Nanobody mutations at the interface with SdhE

The target is the FAD assembly factor SdhE from Sphingobium: MDQDQRLKRLEFRAWHRGTREADYLMGGFFDAHAPRWGEAEIAWFERLLEEDDVDIMAWAMDMQPVPQAFDGPLMQAMQVLDYVPLPGSPESRKH

The starting nanobody, numbered sequentially along its chain, is: DVQLVESGGGLVQPGGSLRLSCAASESVFKGNPMAWYRQGPGEQRELVAVITLSGRTTYADSVKGRFTISRDNAKNMVYLLMSNLRPEDTAVYYCNRIFAEPWGQGTQVTVSS

Computed backbone of the complex, before any changes:
Amino acid sequence: MDQDQRLKRLEFRAWHRGTREADYLMGGFFDAHAPRWGEAEIAWFERLLEEDDVDIMAWAMDMQPVPQAFDGPLMQAMQVLDYVPLPGSPESRKH
Amino acid sequence: DVQLVESGGGLVQPGGSLRLSCAASESVFKGNPMAWYRQGPGEQRELVAVITLSGRTTYADSVKGRFTISRDNAKNMVYLLMSNLRPEDTAVYYCNRIFAEPWGQGTQVTVSS
């Protein structure tokens, strides 16, 4: 699967987690950061989205320690939380 | 049912300081990252600062070094200390937990010479 196909799949997976909070966090993060990603970042996010949403959310919101497997610059960016769409915004309505 | 009450806004000269307060219900506050947002005239609401339960903070680039978010977990309070205020900081300021509706009424901050 080439990187464009992987990115389209990641966009869909990130925005269809099944709760608004998870969609907004993972989908918002994808939309804000993925345009600058290379292979390492794409692979990191592919691995992250295999984890349970409860755990991903707890790591991103600093409610539980981040596992070493996911610690690093992308998790630090995810913990900034500045990409989370406001309910009713144009970004939240796209999905 | 009153979920969020922002206060502490006012009229201030450029270079001045204000401290905003947010009283949140336990259901909004407890266990959640809290944030300040602002909405300037004719603009969309934007994120200003976030503070997590453990106290980790992040700031919009436009306010870094000038604003400080803090929280008091015992009182369910969030604060925004604003220093070196500029005219472009003029906005209605709102607090909320991440991901949430509804919004409070906000508190107006006006910075004018």

All structures and binding effects described here are inferred by computation, not measured.

The first variant carries p.Ser54Asp in CDR2, where the binder's serine hydrogen-bonds to target Asp62. The prediction makes it a loser for binding, by a wide margin. No reliable binding pose emerges, plausibly because the new carboxylate repels that of Asp62. The starting design remains the reference, the best design so far, on which each variant is built and against which it is judged.

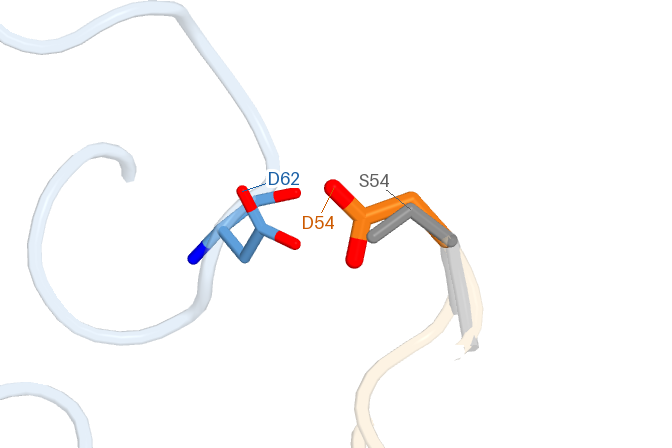
p.Ser54Asp laid onto the reference pose near target Asp62, with the old side chain gray, the new one orange and the target blue. Throughout, dashed lines are the polar contacts of just the one model drawn; the discussion ignores those that don't recur across predictions.

In CDR3, p.Phe99Val replaces a ring that rests against target Glu21, Tyr24, Leu25, Met57, Met61 and Val84. The computed verdict is strongly detrimental, and the mutation is dropped. The variant cannot be placed on the target with confidence. Valine, short and branched near the backbone, probably cannot reach across this largely hydrophobic patch.

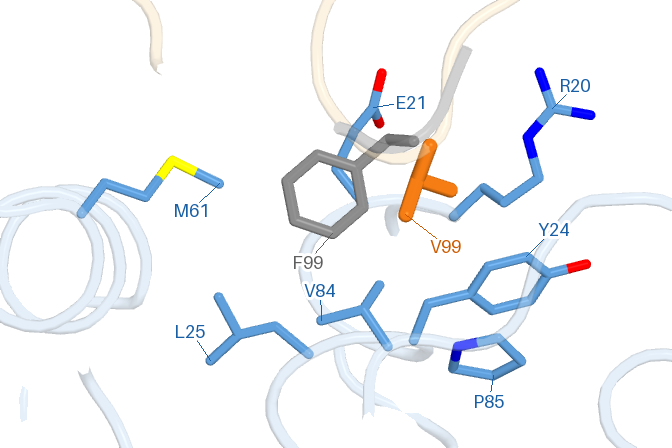
p.Phe99Val among target Glu21, Tyr24, Leu25, Met61 and Val84.

The mutation p.Thr52Ile modifies a CDR2 residue that only grazes target Met61 and Asp62. Predicted affinity falls sharply, so the reference stands. No dependable pose is available to explain the loss, though the site may need a polar group or have little room for a larger branched side chain.

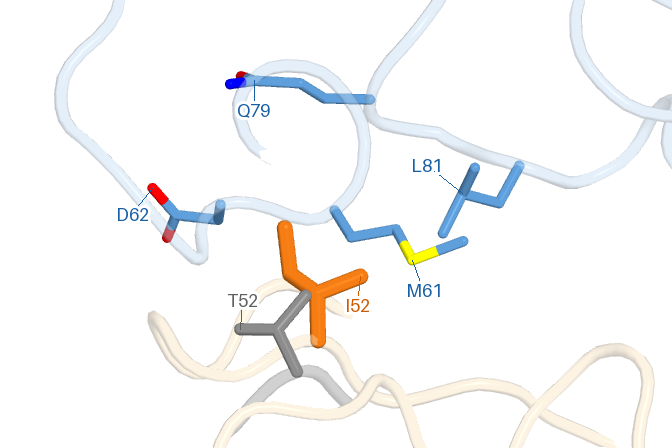
p.Thr52Ile with target Met61, Asp62, Gln79 and Leu81.

The next variant combines p.Gly31Asp + p.Pro33Leu + p.Glu101Asp. In CDR1, Gly31 brushes target Met63 and Pro33 lies against target Met61 and Leu81, while Glu101 in CDR3 meets target Pro87. The substitutions greatly reduce expected affinity and are discarded. The complex has no well-defined arrangement. Losing the compact, rigid proline could be responsible, but none of the mutations is tested alone.

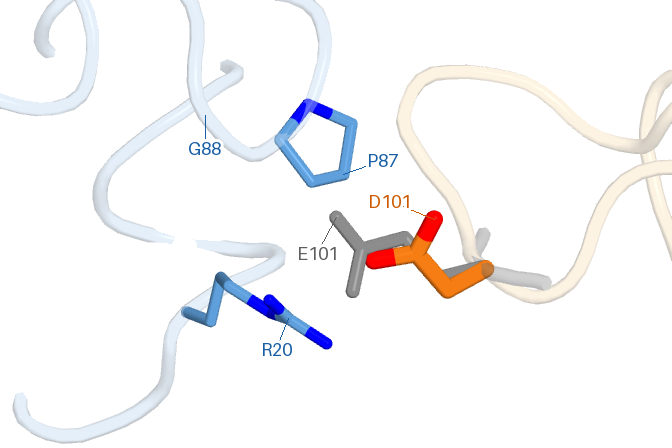
p.Glu101Asp laid onto the reference pose near target Arg20, Pro87 and Gly88.

With p.Thr52Gln, the threonine that lightly contacts target Met61 and Asp62 gives way to a longer amide. The model suggests that this binder may well hold the target more tightly. Gln52 hydrogen-bonds to the backbone of target Ala60 and Gln79 and packs against Met61, Asp62 and Leu81. Nearby, binder Ser54 gains packing with target Asp62, and binder Arg56 gains a hydrogen bond to target Gln79. Glutamine appears to offer both the reach that threonine lacks and the polar tip that isoleucine lacks. This variant becomes the reference.

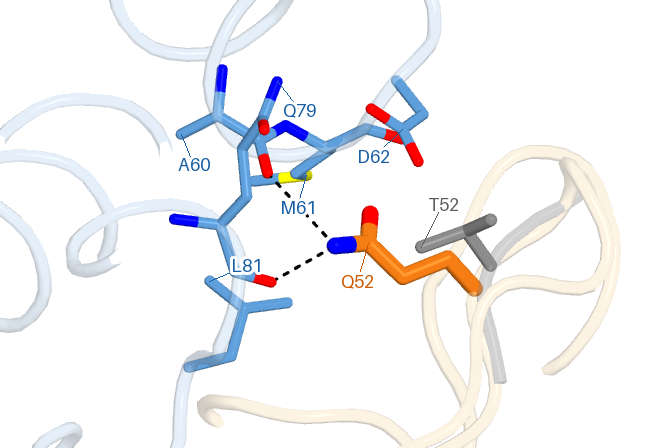
p.Thr52Gln with target Ala60, Met61, Asp62, Gln79 and Leu81.

On this background, p.Phe99Met replaces the CDR3 ring, which now contacts target Glu21, Tyr24, Leu25, Met57 and Val84. The prediction is roughly neutral for binding, and the reference keeps phenylalanine. Met99 still reaches Glu21, Tyr24 and Val84 but loses Leu25 and Met57, while binder Arg97 gains a salt bridge to target Glu21. A long, flexible hydrophobe seems to cover enough of the patch, and the ion pair may offset the lost packing.

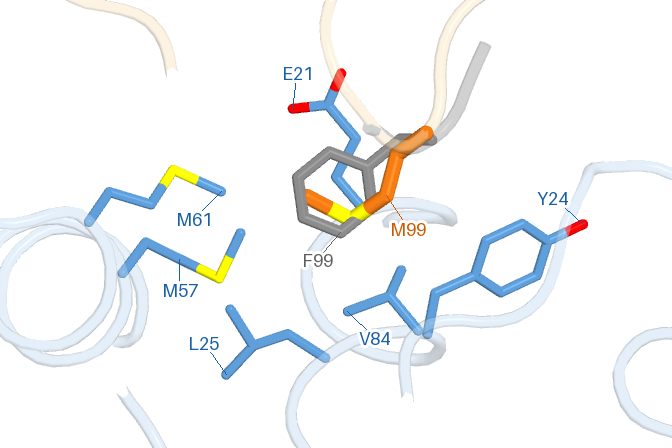
p.Phe99Met among target Glu21, Tyr24, Leu25, Met57, Met61 and Val84.

In CDR2, p.Thr58Met lengthens a side chain that sits against target Val80. The modelled effect is detrimental, and threonine stays. Met58 also touches Val80, so the contacts do not explain the decline.

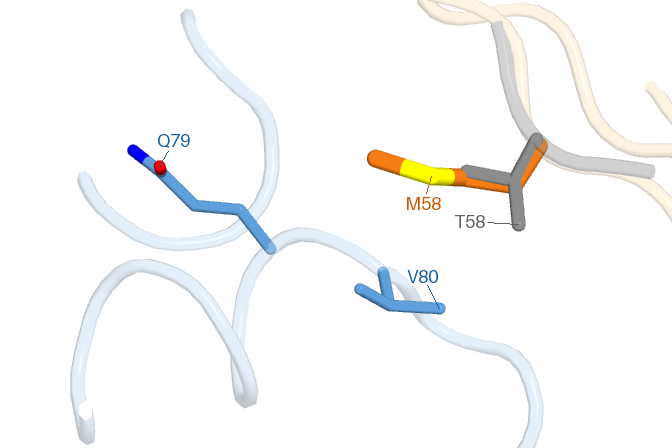
p.Thr58Met beside target Gln79 and Val80.

Through p.Val50Lys, the binder acquires a positive charge at a CDR2 position in marginal contact with target Val80 and Leu81. Its computed affinity drops steeply, and the mutation is set aside. No convincing pose is found. Lysine would probably have to shed water to fit beside these nonpolar residues, which is costly for a charged group.

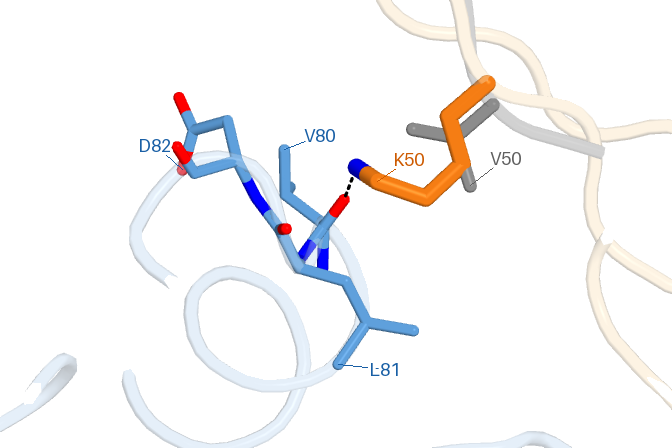
p.Val50Lys near target Val80, Leu81 and Asp82.

The variant p.Ser54Val + p.Arg56Ile + p.Arg97Phe exchanges polar side chains for hydrophobic ones. In CDR2, Ser54 hydrogen-bonds to and packs against target Asp62, and Arg56 forms a salt bridge with Asp62 while lying along target Gln79 and hydrogen-bonding to it. Arg97 in CDR3 only skims target Glu21. The substitutions severely reduce predicted affinity and are not retained. The binder's placement becomes uncertain. Loss of the polar network around Asp62 is a likely cause, although the individual effects cannot be separated.

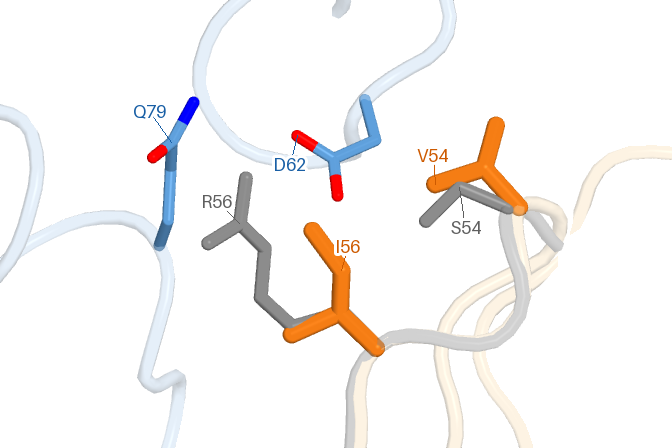
p.Ser54Val + p.Arg56Ile laid onto the reference pose near target Asp62 and Gln79.

With p.Arg97Gln, the only change is to the CDR3 arginine at the fringe of target Glu21. The binder is expected to bind much as before, and the reference is unchanged. Gln97 makes no persistent target contact, while binder Ile98 gains packing against target Leu81. The arginine apparently contributes little in this background.

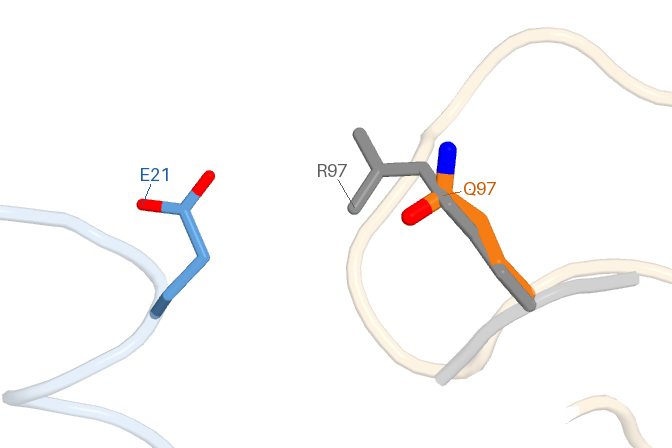
p.Arg97Gln near target Glu21.

The mutation p.Thr58His puts a polar ring where the CDR2 threonine meets target Val80. It is best called neutral for predicted binding and is not carried forward. His58 packs against target Gln79 and Val80 and hydrogen-bonds to the Gln79 backbone, but binder Arg56 loses its own packing against Gln79. The gain and the loss may cancel.

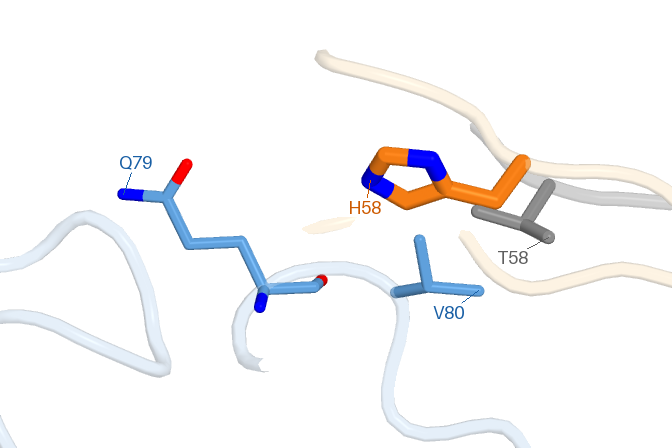
p.Thr58His beside target Gln79 and Val80.

The combination p.Gly31Ile + p.Leu53Asn + p.Phe99Met spans all three CDRs. Binder Gly31 scarcely reaches target Met63, Leu53 has no stable partner, and Phe99 covers target Glu21, Tyr24, Leu25, Met57 and Val84. The computed verdict is beneficial, and all three mutations enter the reference. Ile31 now packs against Met63, whereas Asn53 still makes no lasting contact. Met99 keeps Glu21, Tyr24 and Val84, and the salt bridge from binder Arg97 to target Glu21 appears again. Because p.Phe99Met alone is about neutral, the new hydrophobic contact at position 31 is a plausible source of the gain, but no variant isolates it.

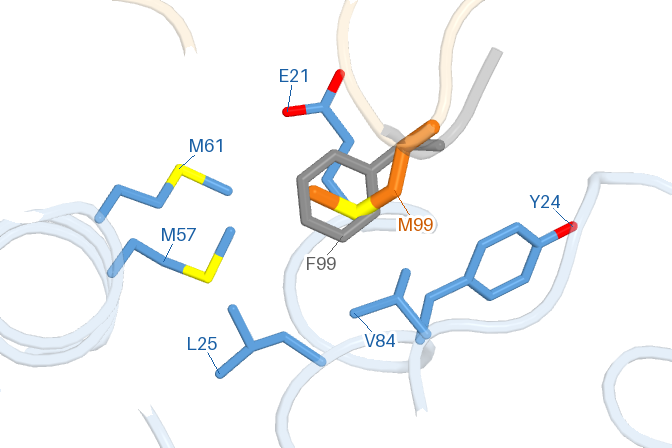
p.Phe99Met in the combined variant, with target Glu21, Tyr24, Leu25, Met57, Met61 and Val84.

The binder is next modified by p.Glu101Ile, at the CDR3 residue resting on target Pro87. Predicted affinity holds steady, and glutamate is kept. Ile101 makes the same contact, which suggests that packing against this proline does not depend on charge.

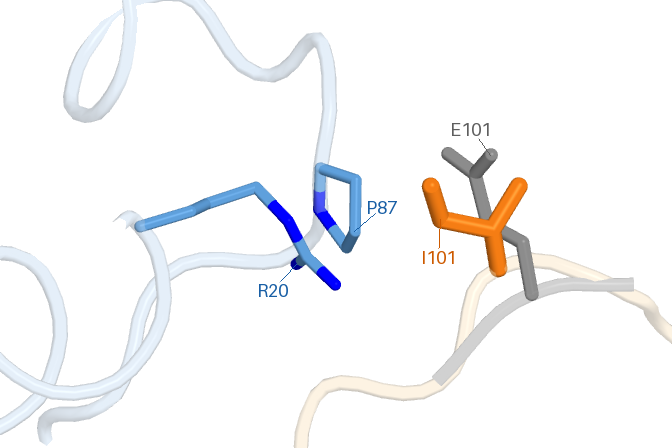
p.Glu101Ile near target Arg20 and Pro87.

In CDR2, p.Val50Ile adds a carbon to a valine that, in the current reference, packs against target Leu81. The substitution enhances modelled affinity, and the variant becomes the reference. Ile50 retains the Leu81 contact, while binder Ile98 trades target Val84 for Leu81. A slightly larger nonpolar residue probably tightens the hydrophobic cluster around this leucine.

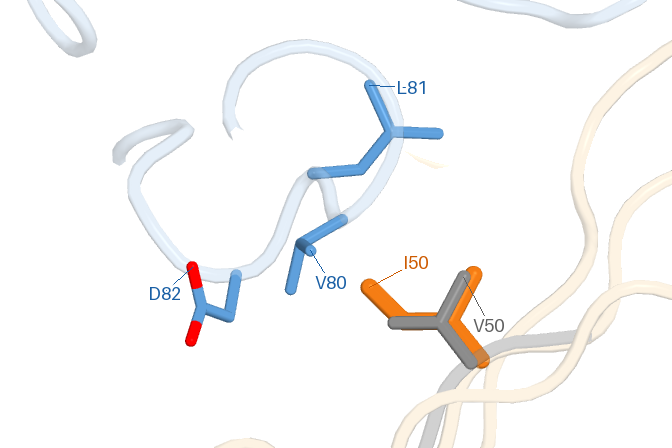
p.Val50Ile near target Val80, Leu81 and Asp82.

With p.Gln52Phe, an aromatic ring replaces the CDR2 amide that hydrogen-bonds to the backbone of target Ala60 and Gln79 and lies against Met61, Asp62 and Leu81. The prediction is that this binder may well bind far less tightly, so glutamine stays. Phe52 keeps the packing partners but cannot form the hydrogen bonds. Binder Pro33 loses its packing with target Leu81, as does binder Ser54 with target Asp62, and the hydrogen bond from binder Arg56 shifts to the backbone of Gln79. Binder Met99 gains target Leu25 and Met57, evidently without compensating. As with isoleucine, nonpolar bulk seems a poor substitute for a polar group here.

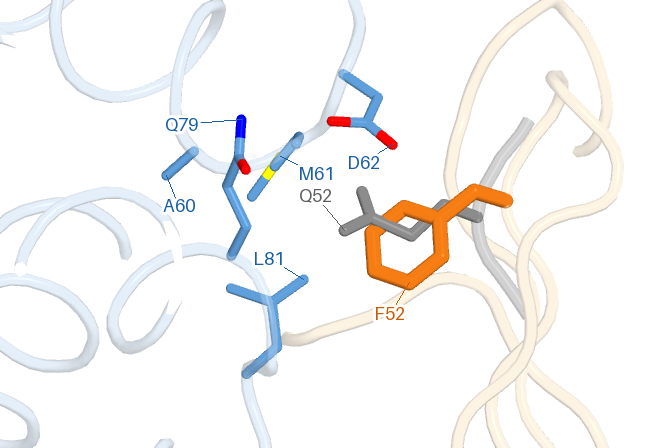
p.Gln52Phe with target Ala60, Met61, Asp62, Gln79 and Leu81.

The variant p.Ile50Asp + p.Arg56Tyr + p.Arg97Lys alters CDR2 and CDR3. Binder Ile50 contacts target Leu81, Arg56 pairs with target Asp62 and both bonds to and packs along target Gln79, and Arg97 pairs with target Glu21. The prediction marks it a heavy loser for binding, and the reference stands. No trustworthy pose results. A charge beside Leu81 and loss of the Asp62 salt bridge could each contribute, but the variant does not distinguish them from the milder change to lysine.

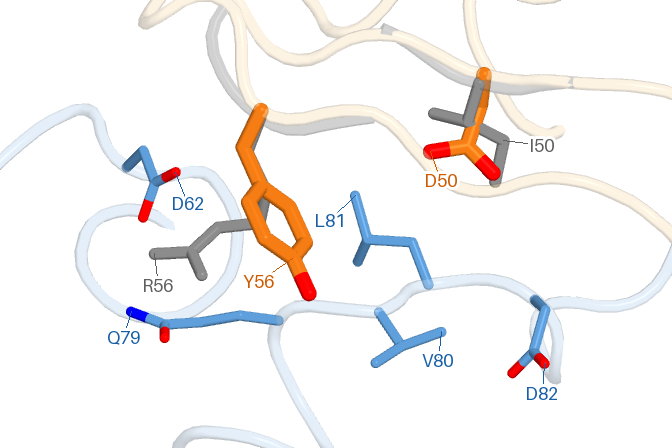
p.Ile50Asp + p.Arg56Tyr laid onto the reference pose near target Asp62, Gln79, Val80, Leu81 and Asp82.

The best design overall carries p.Gly31Ile + p.Val50Ile + p.Thr52Gln + p.Leu53Asn + p.Phe99Met. It is predicted to bind far better than the starting nanobody, and its interface is modelled with confidence.

Its sequence is: DVQLVESGGGLVQPGGSLRLSCAASESVFKINPMAWYRQGPGEQRELVAIIQNSGRTTYADSVKGRFTISRDNAKNMVYLLMSNLRPEDTAVYYCNRIMAEPWGQGTQVTVSS

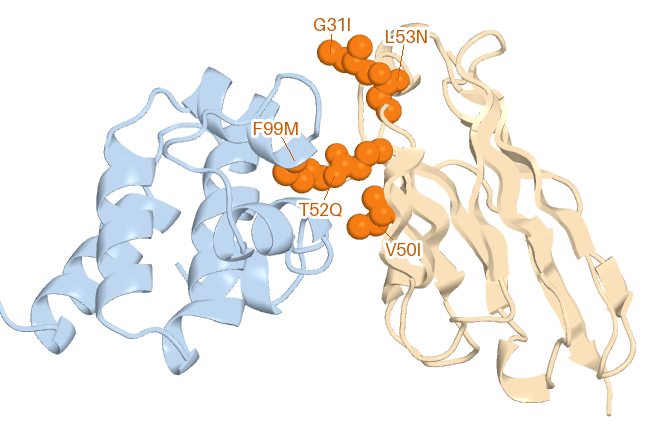
The final complex, with the target pale blue, the binder pale orange and the side chains that differ from the start shown as orange spheres.

The predictions favor a binder that combines hydrophobic packing around target Met61 and Leu81 with well-placed polar groups in CDR2. Binder Pro33, Ile50 and Ile98 supply the packing, and Ile31 extends it to target Met63. Position 52 does best with glutamine, which reaches the backbone of target Ala60 and Gln79, while binder Ser54 and Arg56 offer target Asp62 a hydrogen-bond donor and a positive charge. Position 99 needs a long or aromatic hydrophobe, methionine or phenylalanine, against target Glu21, Tyr24 and Val84. The framework also contributes, through Tyr37, Arg45 and Trp103 on target Leu86 and Leu47 on target Asp82, although no variant tests these contacts.

The models tolerate histidine at binder position 58, isoleucine at 101 and, at least alongside Phe99, glutamine at 97. They disfavor an acid at 54, lysine at 50, isoleucine or phenylalanine at 52, methionine at 58 and valine at 99, as well as the tested combinations that remove Pro33 or Arg56.